Nanobody design against a Bacillus DUF7352 protein

The target is a DUF7352 domain-containing protein from Bacillus, and the sequence used here may be a single domain of it.

Target sequence: MNCVWKYKLDHMVQKVELPVGAKILSAVIQDGHVVVYAFVNSDEEKKETVEFVTQSTGESSVERLNEYTFLDTVMAANGLVFHILYK

The site lies on β-strands and mixes nonpolar and aromatic side chains (V4, L25, V28, Y37, F39) with polar and charged ones (N2, K6, K23, S26, Q30). The binder is a nanobody (VHH) of 116 residues, and both chains are numbered sequentially, without an antibody numbering scheme.

Starting nanobody: QVQLQESGGGLVQAGGSLRLSCVASGRSTSNDIMVWFRQAPGKERKFVAAIFRTITDYAESVKGRFTISRDNAKNTVHLQMNSLKPEDTAVYYCHSLEPRTDREYWGKGTQVTVSS

The predicted pose of the binder on its target:
């Protein structure tokens, strides 16, 4: 069954298992958390690991940021800006 | 606040085509996840197709026959339905999900009836 799922990110570098073929859409702040939306097929039993990185401005959370795809920029309630990437 | 209005439903012979439209008002929905659902009598509401910006997704039962598209200038999403089957008979609902707020909006639906 195709659907829209959301995934909370709890860590600055986080691996999430998604059904194979998931299409990652956007990242936003909801209730103080970074949330990622994706189109998924919930009947797909095979999983793939997607690594999400939350990058603060001026500081890298990972060594090889150029290997990641940019997803979104979000602003926390305190005004700090984060860039969300994945691979 | 978003208001959604579907149109384009009706009665059509099997093998025919219909084009549904969903016009949004209240604000731009260009950054919303826009979804078509359908509900047959006595059945649960089921996913048909979705679009976010240029990214699309389809239920397996409609893939290759239905095409979702959007016209942001008119704040409108379309569902082109070809090769219609009696099994496609349902009320079709437009749905909007705003990612920033996680708020959802629903249209009132438009009836599609496919006769054999």
């Amino acid at each position: 069954m195709n659907c829209v799922w959301k995934y909370k990110l709890d860590h600055m570098v986080q691996k999430v298992e998604l059904p194979v073929g998931a299409k990652i859409l956007s990242a936003v702040i909801q209730d103080g958390h970074v949330v990622v939306y994706a189109f998924v097929n919930s009947d797909e039993e095979k999983k793939e690991t997607v690594e999400f990185v939350t990058q603060s401005t001026g500081e890298s959370s990972v060594e090889r940021l150029n290997e990641y795809t940019f997803l979104d920029t979000v602003m926390a309630a305190n005004g700090l800006v984060f860039h969300i990437l994945y691979k | 606040q978003v208001q959604l209005q579907e149109s384009g439903g009706g009665l059509v012979q099997a093998g025919g085509s219909l084009r549904l439209s969903c016009v949004a008002s209240g604000r731009s929905t260009s950054n919303d996840i826009m979804v078509w659902f359908r509900q047959a009598p006595g059945k649960e509401r089921k996913f048909v197709a979705a679009i976010f910006r240029t990214i699309t997704d389809y239920a397996e039962s409609v893939k290759g026959r239905f095409t979702i598209s959007r016209d942001n200038a008119k704040n409108t999403v379309h569902l082109q339905m070809n090769s219609l089957k009696p099994e496609d008979t349902a009320v079709y609902y437009c749905h909007s999900l705003e990612p920033r707020t996680d708020r959802e909006y629903w249209g009132k639906g438009t009836q599609v009836t496919v006769s054999s």

All structures and binding effects described here are computed predictions, not laboratory measurements. Each candidate carries mutations in the binder and is compared with the parent, the best design up to that point.

1. R100→L in the binder likely gives a poorer binder than the parent. R100, in CDR3, only grazes target V28, I29 and Q30, yet with leucine the nanobody has no reliable pose. Such light contacts do not explain the loss, though a charged side chain may suit this edge of the interface better than a greasy one.

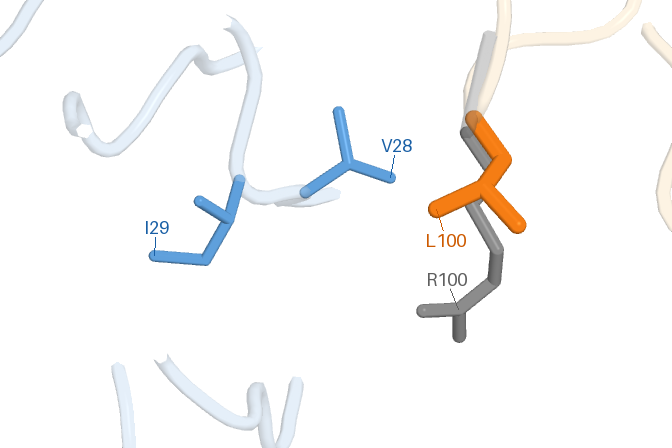
R100→L beside target V28 and I29, with the old side chain in gray, the new one in orange and target residues in blue. Here and below, any dashes link polar atoms that lie close in one sampled model; the discussion ignores those that don't recur across predictions.

2. If P99→L is made, predicted binding to the target is poorer. In the parent, this CDR3 proline rests on target Y37 and its backbone hydrogen-bonds to target Q30. The mutant cannot be placed with confidence. Leucine keeps the nonpolar character but frees the backbone, which may loosen this part of the loop.

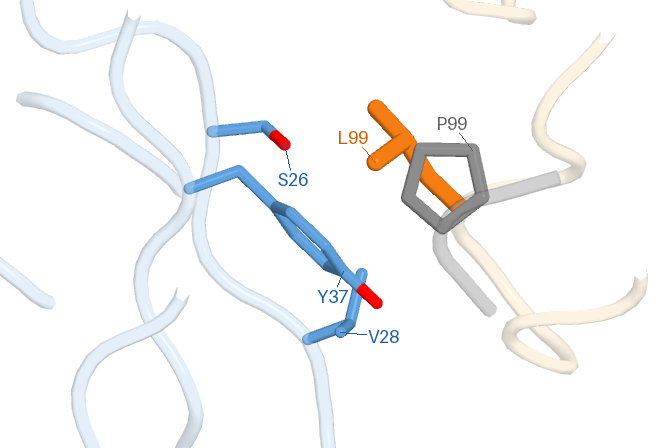
P99→L laid onto the parent's pose, with target S26, V28 and Y37.

3. With I33→Y, the modelled complex seems much more loosely bound. I33, in CDR1, sits against a hydrophobic patch made of target V4, L25, Y37 and F39. Tyrosine brings a large ring and a hydroxyl to a spot that is probably shaped closely around isoleucine, and no dependable pose emerges.

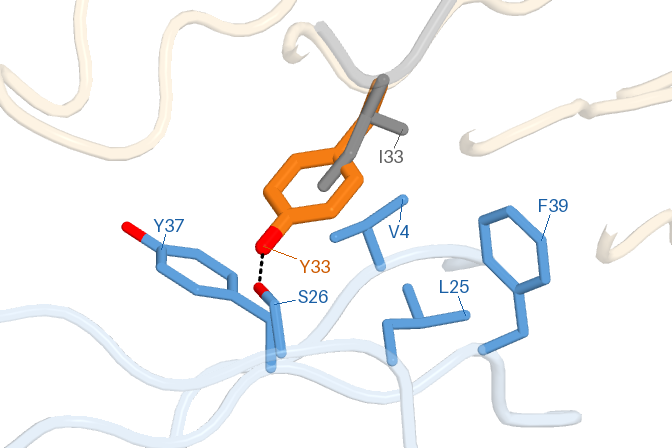
I33→Y among target V4, L25, S26, Y37 and F39.

4. If F52→L/R100→G is introduced, binding is expected to weaken. The nanobody docks differently: where F52 of CDR2 lies against target L25 and S26, L52 meets target G32, and G100 holds no lasting contact. Losing the ring and making CDR3 more flexible could each contribute, and the pair does not separate them.

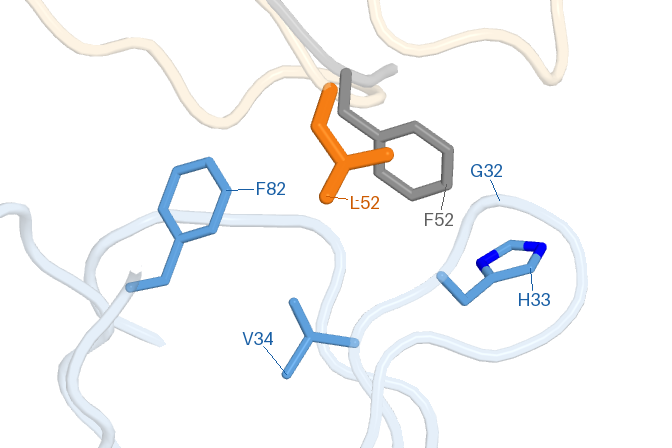
F52→L with the parent laid onto the new pose, near target G32, H33, V34 and F82.

5. F52→N/I55→T likely gives a far poorer binder than the parent. In CDR2, F52 covers target L25 and S26, while I55 covers target K23, L25 and F39. Both replacements are smaller and polar, and the pose becomes uncertain. The likely cost is the nonpolar cover over target L25 and F39, though neither mutation can be blamed individually.

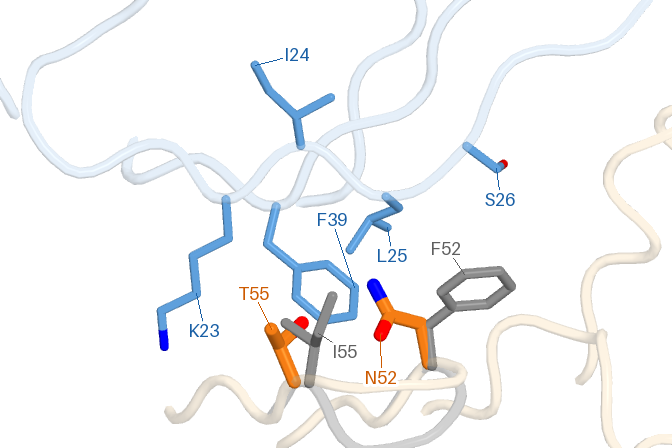
F52→N/I55→T laid onto the parent's pose, with target K23, I24, L25, S26 and F39.

6. If I33→L is made, predicted binding is much poorer. Leucine matches isoleucine in size and is similarly hydrophobic, but it branches one carbon further from the backbone. The parent's fit against target V4, L25, Y37 and F39 gives way to an unreliable pose, suggesting that this patch selects for shape as well as greasiness.

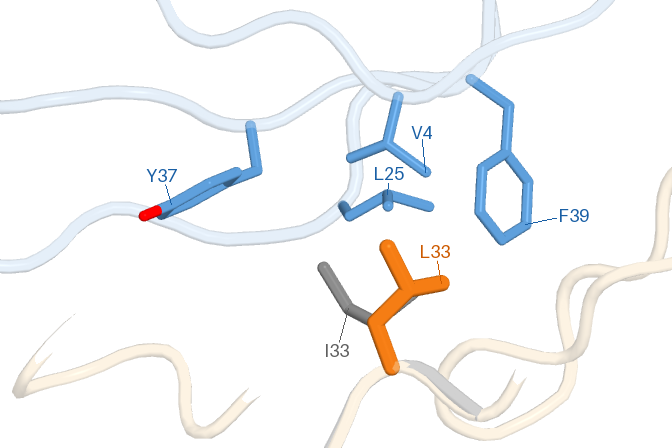
I33→L laid onto the parent's pose, with target V4, L25, Y37 and F39.

7. With F52→W, the complex seems more loosely bound in the prediction. Tryptophan keeps the contacts with target L25 and S26 and also reaches target F39. The contacts alone do not account for the decline. The larger ring may fit less comfortably even though it touches more of the target.

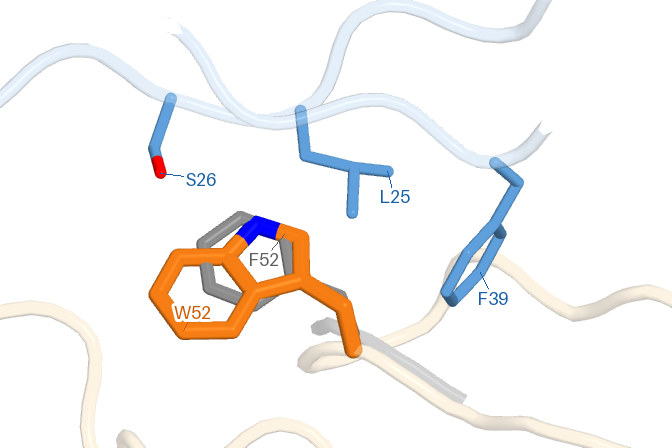
F52→W against target L25, S26 and F39.

8. If A59→W/D102→R is introduced, binding is expected to weaken sharply. A59, in CDR2, only brushes target N2, whereas D102, in CDR3, forms a salt bridge with target K6 and a hydrogen bond with target Y37. The mutant has no trustworthy pose. Arginine would put a positive charge next to the lysine, a plausible cause, but the bulky tryptophan may also matter.

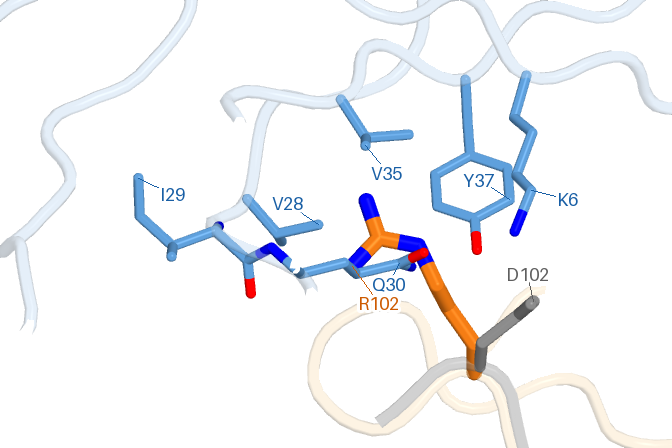
D102→R laid onto the parent's pose, with target K6, Q30, Y37 and their neighbors.

9. A50→M/D102→Y likely gives a far poorer binder than the parent. The small A50 of CDR2 lies directly against target F39, where methionine may not have room. Tyrosine at binder position 102 lacks the charge needed for the salt bridge to target K6. Either change could explain why the model finds no convincing placement.

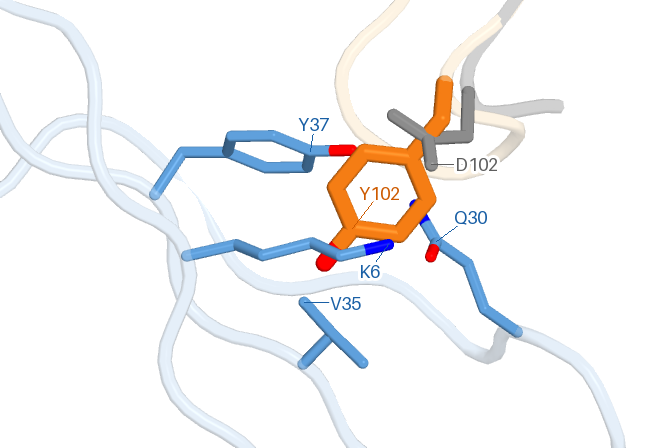
D102→Y laid onto the parent's pose, with target K6, Q30, V35 and Y37.

10. If R100→P is made, predicted binding is much poorer. The arginine's glancing contacts with target V28, I29 and Q30 again seem too slight to explain the loss of a clear pose. Like leucine and glycine, proline removes the charge. It also restricts the backbone right after binder P99, which may distort CDR3.

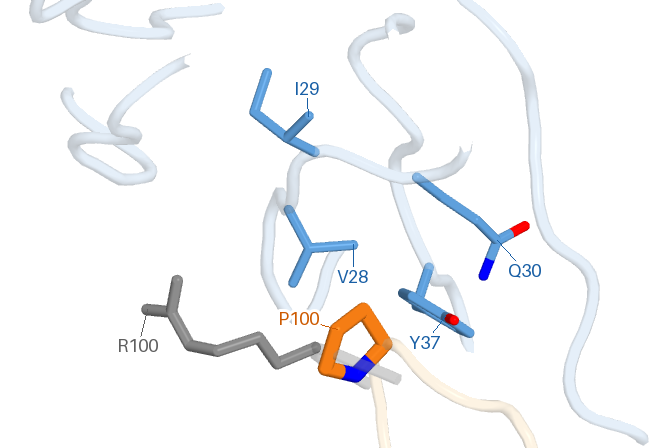
R100→P beside target V28, I29, Q30 and Y37.

11. With I33→L/D57→N, the modelled complex seems much more loosely bound. D57, in CDR2, hydrogen-bonds to target N2 and leans on target F39, and asparagine keeps its shape while dropping its charge. No reliable pose is found. Since I33→L alone already has that effect, this candidate says little about position 57.

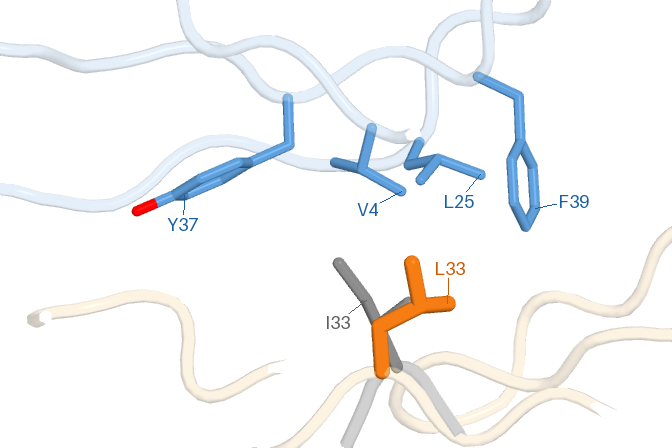
I33→L among target V4, L25, Y37 and F39.

12. If I55→V is introduced, binding is expected to improve. Valine touches the same target residues as isoleucine, namely K23, L25 and F39. It remains hydrophobic and β-branched while shedding one carbon, so it may let CDR2 settle more comfortably, although the contacts show no difference. This candidate becomes the parent.

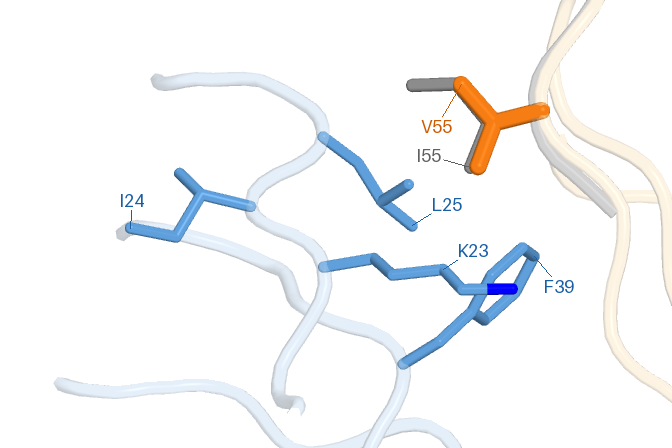
I55→V against target K23, I24, L25 and F39.

13. E98→D in the binder likely gives a far poorer binder than the new parent. Neither glutamate nor aspartate at this CDR3 position makes a steady contact with the target, so the interface offers no direct explanation. Shortening the side chain keeps the charge but may alter how the loop holds itself around binder P99.

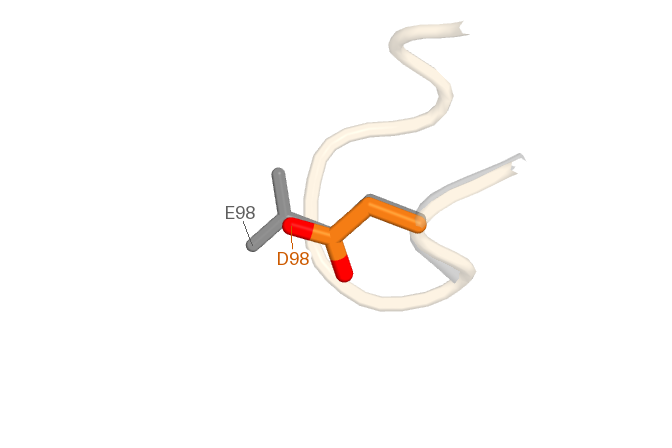
E98→D, with no target residue close enough to be drawn.

14. If F52→M/V55→I is made, predicted binding is poorer. The pose shifts, and neither new side chain keeps a hold on the target, giving up the parent's contacts with target K23, L25, S26 and F39. The backbone hydrogen bond from binder Y58 to target N2 also goes. Isoleucine does reach the target in the starting design, so the flexible methionine is the likelier cause of the shift, but the reversion may add to the loss.

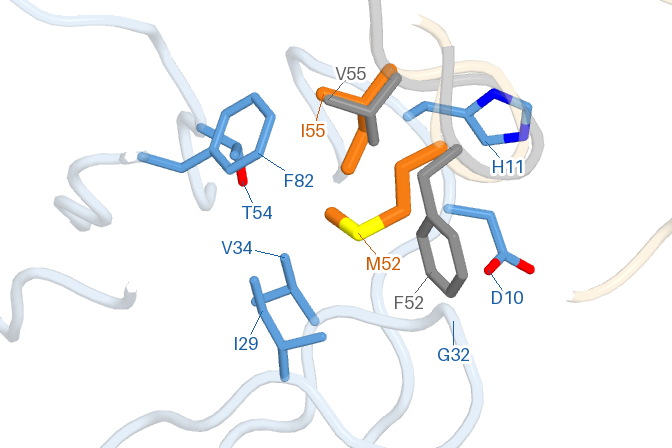
F52→M/V55→I with the parent laid onto the new pose, near target residues including I29, G32, V34 and F82.

15. With I51→T/A59→W, the predicted complex seems much more loosely bound. These CDR2 residues have only marginal contacts, I51 with target F39 and A59 with target N2, yet the mutant has no well-defined pose. Threonine may weaken the loop's own packing, or tryptophan may crowd the target's N-terminus. A59→W also appears in candidate 8, but neither pair isolates it.

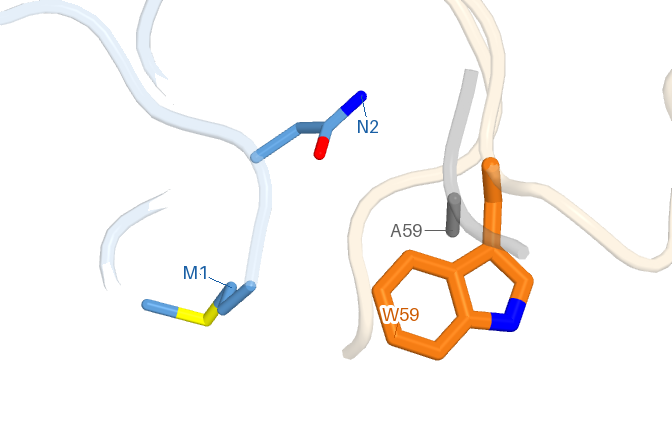
A59→W near target M1 and N2.

16. If I33→M is introduced, binding is expected to weaken sharply. Methionine is nonpolar and flexible, but it yields no dependable pose on target V4, L25, Y37 and F39. Tyrosine, leucine and methionine all lack the β-branch of isoleucine, which suggests that its compact shape is what suits this patch.

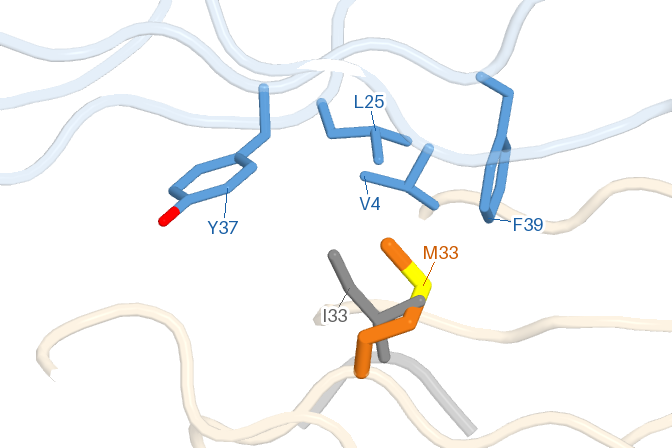
I33→M among target V4, L25, Y37 and F39.

17. T56→Y likely gives a binder on par with the parent. This CDR2 residue hydrogen-bonds to target K23 through the backbone, and the bond survives with tyrosine. That probably explains why a much larger side chain makes so little difference. The parent keeps T56.

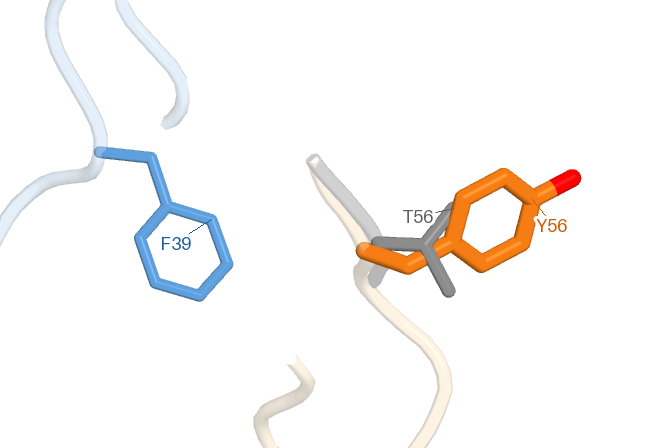
T56→Y near target F39.

18. If E98→D/P99→I is made, predicted binding is much better. D98 still has no steady target contact, while I99 keeps what P99 has in this parent: packing on target V28 and Y37 and a backbone hydrogen bond to target Q30. E98→D alone is strongly unfavorable in the same parent, so I99 makes the difference, although it may depend on having D98 beside it. Because leucine at 99 fares poorly in candidate 2, hydrophobicity alone is an unlikely reason, and β-branching may better fit the surface or support the loop. Both mutations are carried forward in the new parent.

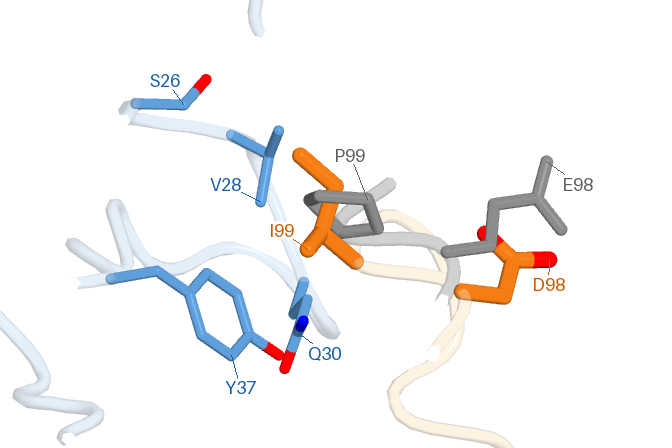
E98→D/P99→I with target S26, V28, Q30 and Y37.

19. With Y58→D, the modelled complex seems about as tightly bound. In this parent, Y58 of CDR2 only skims target N2, and aspartate makes no lasting contact. The position appears to contribute little here, which would explain its tolerance of a small acid in place of a ring. The parent keeps Y58.

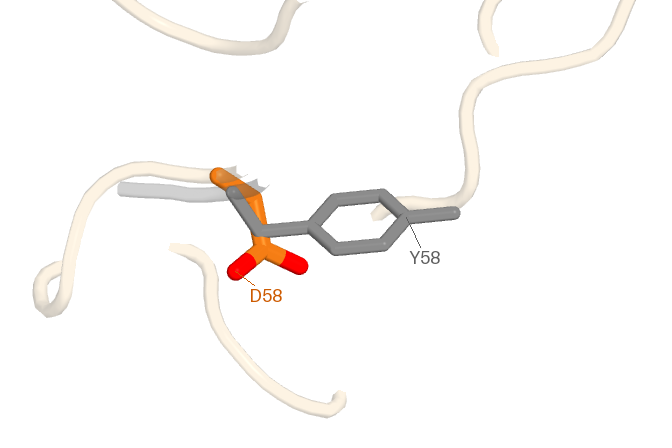
Y58→D, with no target residue close enough to be drawn.

The best design overall is candidate 18, which carries I55→V/E98→D/P99→I. It is predicted to bind far better than the starting nanobody, and its interface is modelled with confidence.

Final nanobody: QVQLQESGGGLVQAGGSLRLSCVASGRSTSNDIMVWFRQAPGKERKFVAAIFRTVTDYAESVKGRFTISRDNAKNTVHLQMNSLKPEDTAVYYCHSLDIRTDREYWGKGTQVTVSS

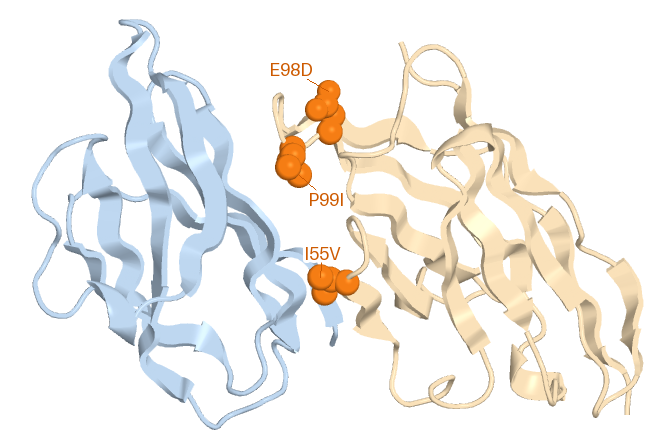
The whole final complex, with the target in pale blue, the binder in pale orange and the side chains that differ from the start as orange spheres.

The predictions favor a binder that covers the target's hydrophobic strand surface with closely fitting side chains. Binder I33 belongs on target V4, L25, Y37 and F39. Phenylalanine at 52 and the smaller valine at 55 are preferred over target L25 and F39, with A50 also against F39. In CDR3, L97 rests on target Y37, and isoleucine at 99, paired with D98, is favored over target V28 and Y37.

Polar contacts surround this core. Binder D102 supplies an acid for target K6 and a hydrogen bond to target Y37. Binder D57 hydrogen-bonds to target N2, which binder F47 also touches, and the backbones of binder residues 56 and 99 bond to target K23 and Q30. The side chains at 56 and 58 tolerate the replacements tried, without gain.

The predictions argue against replacing I33, even with leucine, enlarging F52, placing leucine at 99, introducing D98 while P99 remains, or exchanging R100 for an uncharged residue despite its light contacts. They also disfavor making 52 and 55 polar, removing the acid at 102, and adding bulk at 50 or 59, although that evidence comes only from paired mutations.